Q: The target is a nitroreductase from Actinomycetota.

Target sequence: MDVREINKRVIAQYRAGAEIEGMRRDRLLLLTTTGRRSGAPHTTPMMFHRDGDRVLVIASNQGAPRHPEWYLNLSADPAVTVELGDETYSATAQPLRDEDYDRVWADITRRYPFFADHEKQAGRTIPVVALRRMP

Starting binder: EEEEEEEEELSEEELERLLKKYLDFFRKHYEEFYKYFGEEDAEFLDQFAYRDDPKSLRFFLRVLKKAAKELEEEMEAAKQ

The two are predicted to dock like this:
Amino acid sequence: MDVREINKRVIAQYRAGAEIEGMRRDRLLLLTTTGRRSGAPHTTPMMFHRDGDRVLVIASNQGAPRHPEWYLNLSADPAVTVELGDETYSATAQPLRDEDYDRVWADITRRYPFFADHEKQAGRTIPVVALRRMP
Amino acid sequence: EEEEEEEEELSEEELERLLKKYLDFFRKHYEEFYKYFGEEDAEFLDQFAYRDDPKSLRFFLRVLKKAAKELEEEMEAAKQ
Repeated sequence: MDVREINKRVIAQYRAGAEIEGMRRDRLLLLTTTGRRSGAPHTTPMMFHRDGDRVLVIASNQGAPRHPEWYLNLSADPAVTVELGDETYSATAQPLRDEDYDRVWADITRRYPFFADHEKQAGRTIPVVALRRMP
Repeated sequence: EEEEEEEEELSEEELERLLKKYLDFFRKHYEEFYKYFGEEDAEFLDQFAYRDDPKSLRFFLRVLKKAAKELEEEMEAAKQ
């Protein structure tokens, strides 16, 4: 498999409602952000999590020291598009803060201990971003 | 040289060890990943977090191994 084609393949298969090799479609969403330098759309497949009725994405970048570009993009322009299952909707990306962040991070790391390792390895706070459907 | 395309039945312990090895390599060389792969292709990692699905983890390992080899080749070529 060509590494340079992974995201293109996943996006195409996701949108087609097809099975995705080596991944579970029911655990992914597609997030489209506005490139903070180019102004062009930037679509990234990623794992999502639920907290009540909130849809969350975690900008861990597998513990790399730098934030993923999609997080930097939404920090500059929080208007994003979410494709989740068969729905496409506009959302406002809202990084969690303070006690809300602390509670959710504790729950996430309890459920998925490897995220705590990512925080240590990255040397940065791992952002958790709520994708709030626009009315 | 490792056989990246072959399906292997790795023990759980070997899978964990190799995942750690290649993720450590990626973290160390993150800026080079970004430089040589670009924005679109470098952002494949946040879709791989299915620790309760061994099939997905083995697929992730194959992806990481291939990415690491491609990056090593790019970095070596840049020294020439």

A: Every structure and outcome here is a computed prediction, with nothing measured in a lab.

Q: What do the binder mutations D52Y and K66V do?

A: This mutant is predicted to bind much more weakly. The binder's loop residue D52 forms a salt bridge with target R27, which the uncharged tyrosine trades for contact with M47 and Y112. In helix 4, position 66 shifts from target M1 to V3. The lost charge pair is a plausible cause, though the two mutations are not separated.

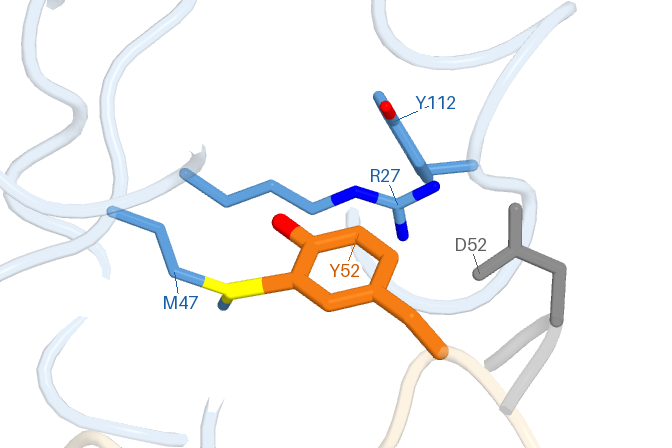
D52Y is shown near target R27, M47 and Y112, with the old side chain gray, the new one orange and target residues blue. Throughout, dashed lines are the polar contacts of just the one model drawn; only those that persist from model to model count as bonds in the text.

Q: Back on the starting design, what about F37Y with E72K?

A: The pair is predicted to be neutral. In binder helix 2, tyrosine rests against target V3 and R4 as phenylalanine does, suggesting room for the added hydroxyl. Binder position 72 makes no steady contact with either charge.

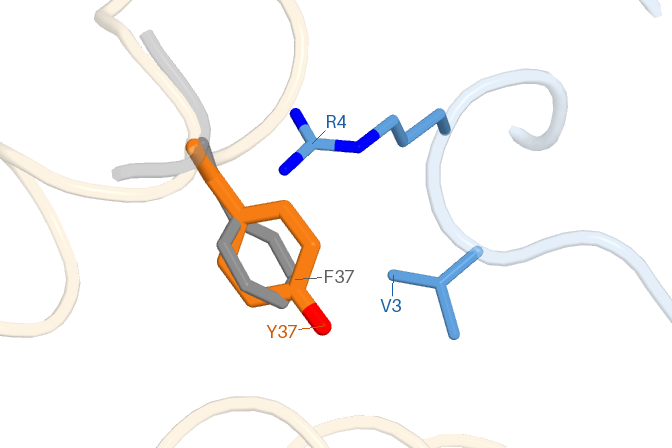
F37Y is shown beside target V3 and R4.

Q: And Q47S with K66V?

A: Predicted binding hardly changes. In binder helix 3, Q47 hydrogen-bonds to target N7 and touches M23 and P45, while the shorter serine bonds to the P45 backbone. Binder V66 only grazes target M1. Its tolerance here points toward D52Y as the likelier source of the earlier loss.

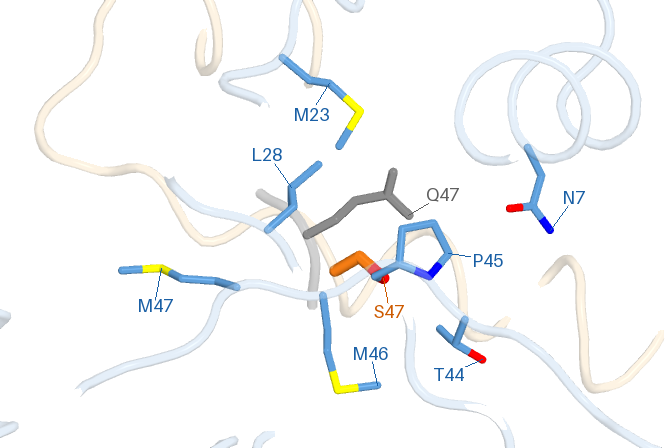
Q47S is shown among target residues including N7, M23 and P45.

Q: What happens with Y50W and R51Y?

A: The predicted effect is neutral. These binder loop neighbours roughly exchange partners: position 50 keeps target M47 but leaves R27 for Y112 and F114, while position 51 leaves F114 for R27 and M47. Much the same surface stays covered, which may explain the even result.

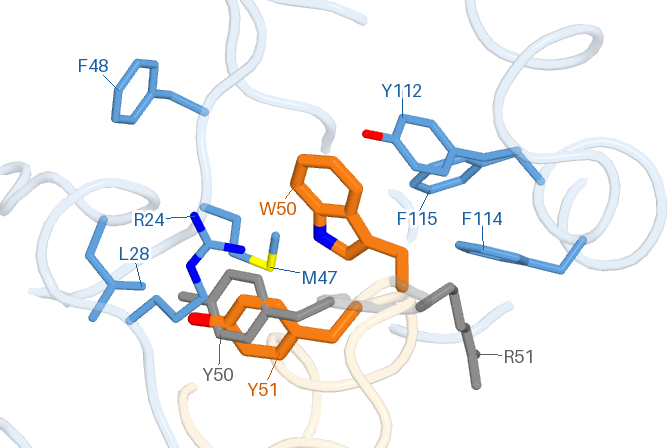
Y50W and R51Y are shown near target M47, Y112 and F114, with the old binder overlaid on the new pose.

Q: How does F44K with F59S fare?

A: It is predicted to be strongly deleterious. Beforehand, binder F44 touches target V3, and binder F59 lies against target M1, E21 and G22. The mutant cannot be placed reliably, so its contacts are unknown. Replacing two rings with a charged and a small polar side chain probably removes useful hydrophobic packing.

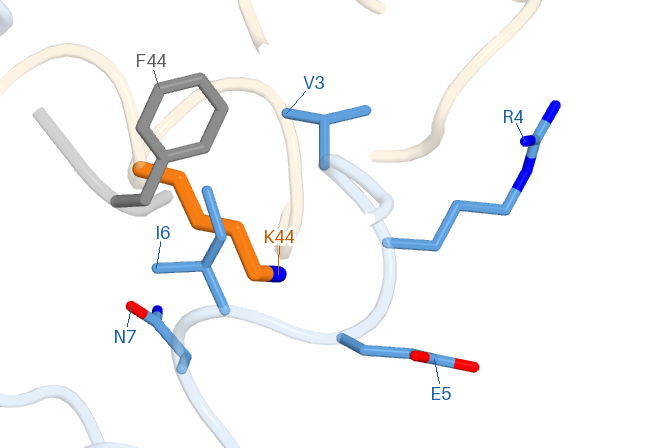
F44K is shown with target residues V3 through N7.

Q: What about R27L and E43Q in the binder?

A: Binding is predicted to stay about level. Binder R27 hydrogen-bonds to target Q121 and the Q62 backbone; leucine loses those bonds but sits against G63, A64 and Q121. Binder Q43 loses glutamate's bonds to target H42 and W70, yet keeps its hold on P68 and E69. Neither charge appears essential.

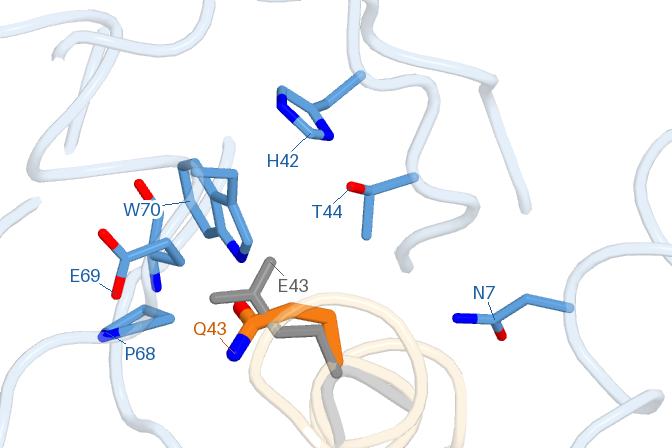
E43Q is shown near target H42, P68, E69 and W70.

Q: And F37Q with E40T?

A: The predicted effect is strongly negative. Binder F37 originally covers target V3 and R4, and the backbone of binder E40 bonds to target N7. No dependable pose emerges for the mutant. Since tyrosine is tolerated at 37, losing the ring is a reasonable suspect, but threonine, a poor helix former, could also unsettle helix 3.

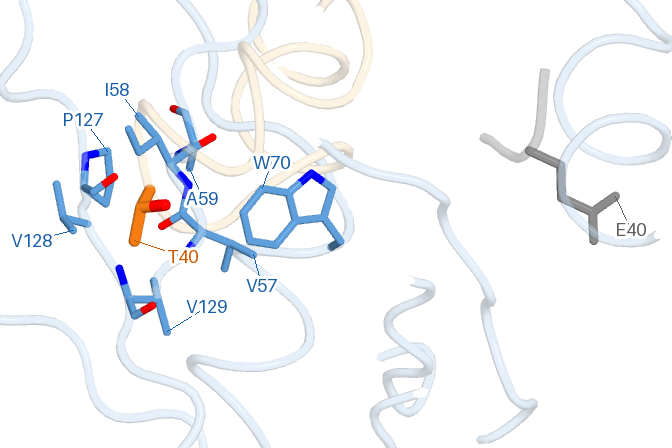
E40T is shown near target I58, W70 and V128, with the mutant overlaid on the earlier design's pose.

Q: What does A49V do alone?

A: It is predicted to be neutral, so the starting binder remains the best design so far. Alanine in this loop touches target M47 and F114, and valine retains only F114. The extra bulk seems to add nothing.

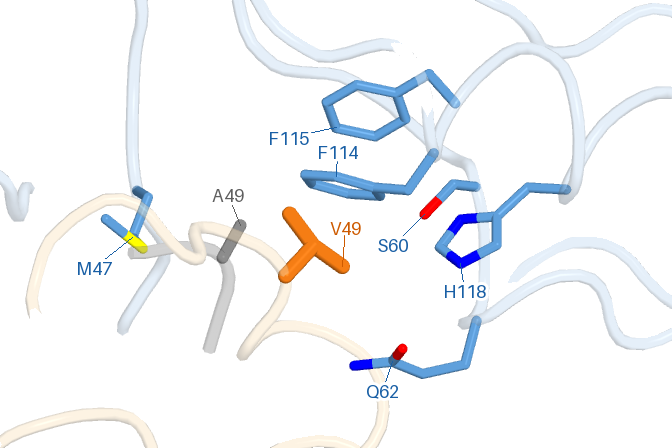
A49V is shown near target M47, F114 and F115.

Q: And D46G?

A: This mutant is predicted to bind more tightly and becomes the best design so far. In binder helix 3, D46 hydrogen-bonds to target S60, W70 and the backbones of M47 and N61. Glycine instead makes a backbone-to-backbone bond with target Q62, and the binder resettles, its Y36 bonding differently to target R4. Burying a carboxylate may cost more in lost hydration than its hydrogen bonds repay.

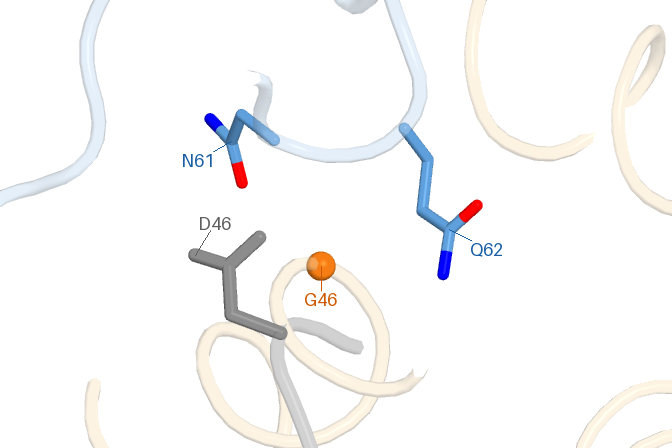
D46G is shown beside target N61 and Q62, with the old binder overlaid on the new pose.

Q: With D46G carried forward, what do L45N and K66Y do?

A: Together they are predicted to weaken binding greatly. Binder position 45 keeps its backbone bond to target Q62, but asparagine loses leucine's contact with V3. Binder Y66 leans on target M1, which lysine only brushes, and binder L23 and F26 come away from target Q62. A polar residue at 45 may disturb this packing, although K66Y could contribute.

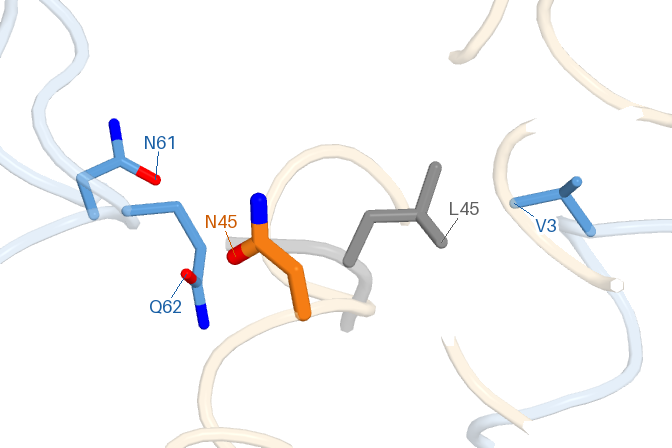
L45N is shown with target V3, N61 and Q62.

Q: How about F44N with K66E?

A: The mutant is predicted to bind more weakly. In the best design so far, binder F44 nestles against target I6, V10 and M23, all hydrophobic, whereas asparagine reaches only N7. Binder E66 gains a bond to the target M1 backbone. As with F44K, a polar replacement seems ill suited, though neither is tested alone.

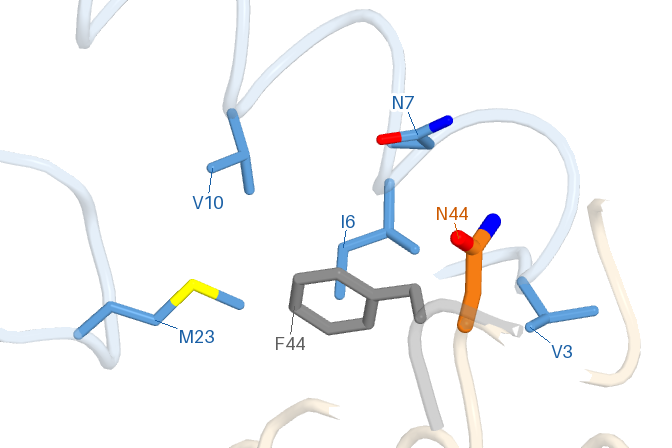
F44N is shown near target I6, N7, V10 and M23.

Q: And F44W with F59L?

A: The predicted effect is negligible. Binder W44 still meets target I6 and M23, though not V10. Binder L59 keeps target M1, E21 and G22 while losing I6. Unlike the lysine and serine pair, these remain large and hydrophobic, which probably preserves enough packing.

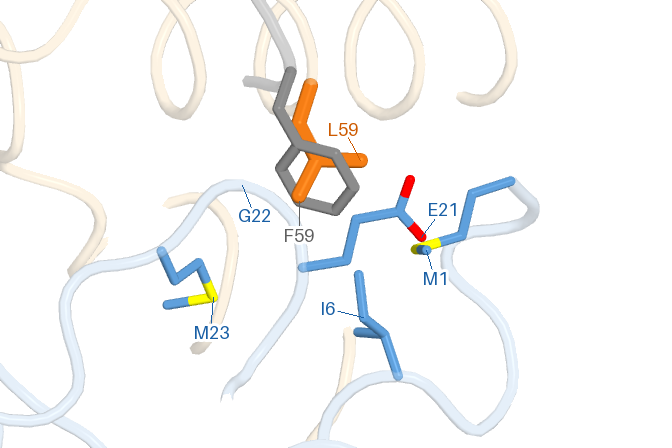
F59L is shown near target M1, I6, E21 and G22.

Q: What comes of binder R27H with G46L?

A: This pair is predicted to be neutral. Histidine leaves target Q62, G63 and Q121 to touch A64 and bond to R66. Leucine loses glycine's backbone bond and only skims target N61 and Q62, while binder Q47 picks up a backbone bond to Q62. The gain from D46G may therefore owe more to removing aspartate than to glycine itself.

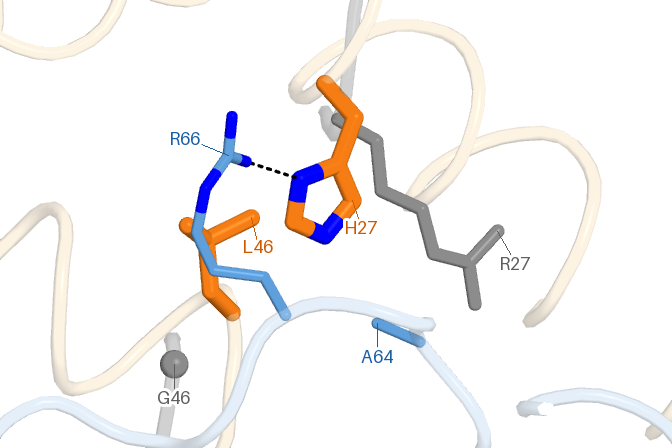
R27H and G46L are shown with target A64 and R66, with the old binder overlaid on the new pose.

Q: What about Y30Q and F37W?

A: Predicted binding is about the same. In binder helix 2, Q30 preserves tyrosine's hydrogen bond to target N61 and its contact with A64, but leaves R66. Binder W37 still covers target V3 and R4, consistent with that spot accepting various aromatic rings.

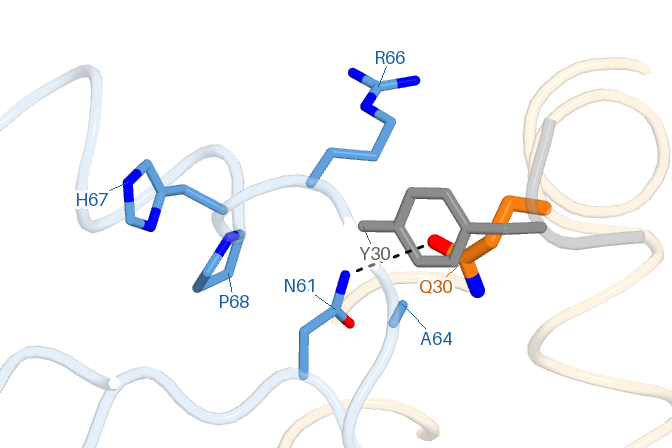
Y30Q is shown near target N61, A64 and R66.

Q: And Q47S alone, on the D46G design?

A: It is predicted to be neutral and is not kept. In this pose binder Q47 lies against target W70 and hydrogen-bonds to it, while serine makes only glancing contact with W70 and T44 through M47. The glutamine's interaction looks dispensable.

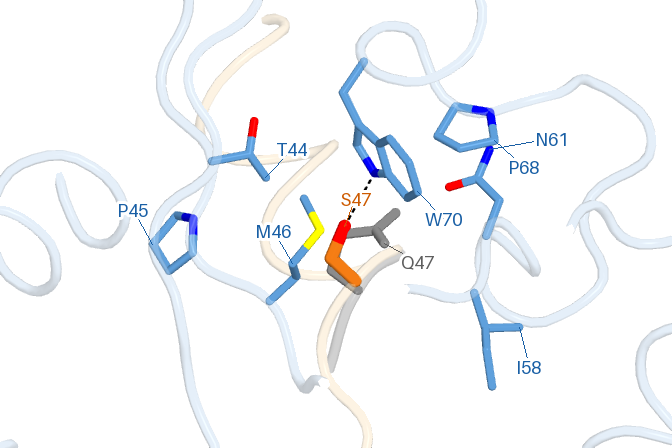
Q47S is shown near target T44, P45, M46 and W70.

Q: What do E43D and F60M do?

A: They are predicted to be beneficial, and both are kept. Like glutamate, binder D43 bonds to the backbones of target E69 and W70, but it exchanges a bond to T44 for one to H42 and adds contact with P68. Binder position 60 scarcely reaches target Q62 with either side chain. The shorter acid may fit this site better, but an indirect effect of F60M cannot be excluded.

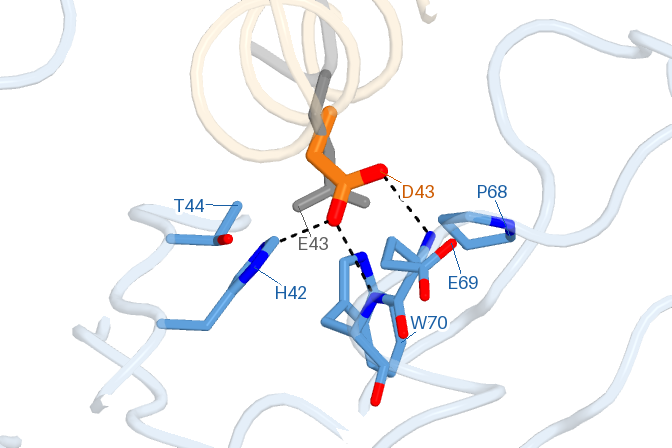
E43D is shown with target H42, T44, P68, E69 and W70.

Q: Which design is best overall?

A: The one carrying E43D, D46G and F60M, which is predicted to bind much more tightly than the start and has a confidently modelled interface.

Final sequence: EEEEEEEEELSEEELERLLKKYLDFFRKHYEEFYKYFGEEDADFLGQFAYRDDPKSLRFMLRVLKKAAKELEEEMEAAKQ

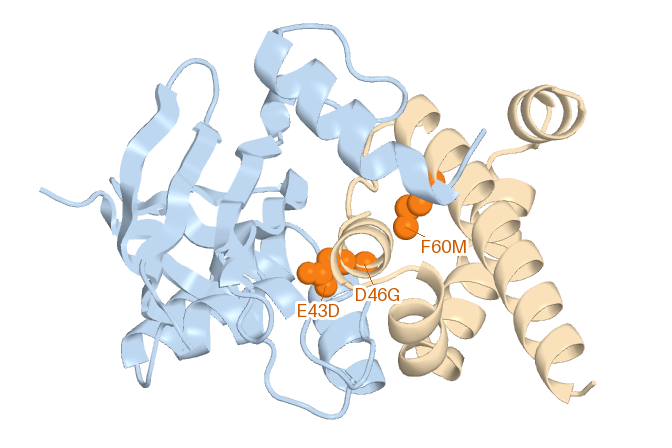
The whole final complex is shown with the target pale blue, the binder pale orange and the side chains changed by E43D, D46G and F60M as orange spheres.

Q: What does this target want from a binder?

A: The predictions favor hydrophobic cover for the target's N-terminal helix and the stretch from E21 to M23. That means an aromatic ring at binder 37, large nonpolar side chains at 44 and 59, and probably leucine retained at 45. They also favor aspartate at binder 43 against target H42 and the E69 and W70 backbones, an uncharged residue such as glycine at binder 46 beside target Q62, and an acid at binder 52 to pair with target R27.

Binder positions 27, 30, 47 and 49 through 51 touch the target but tolerate the replacements tried. The things to avoid are aspartate at 46, losing the salt bridge at 52, and strongly polar side chains at 37, 44, 45 or 59. Of those warnings, only the one at 46 rests on a single mutation; the others are inferred from pairs.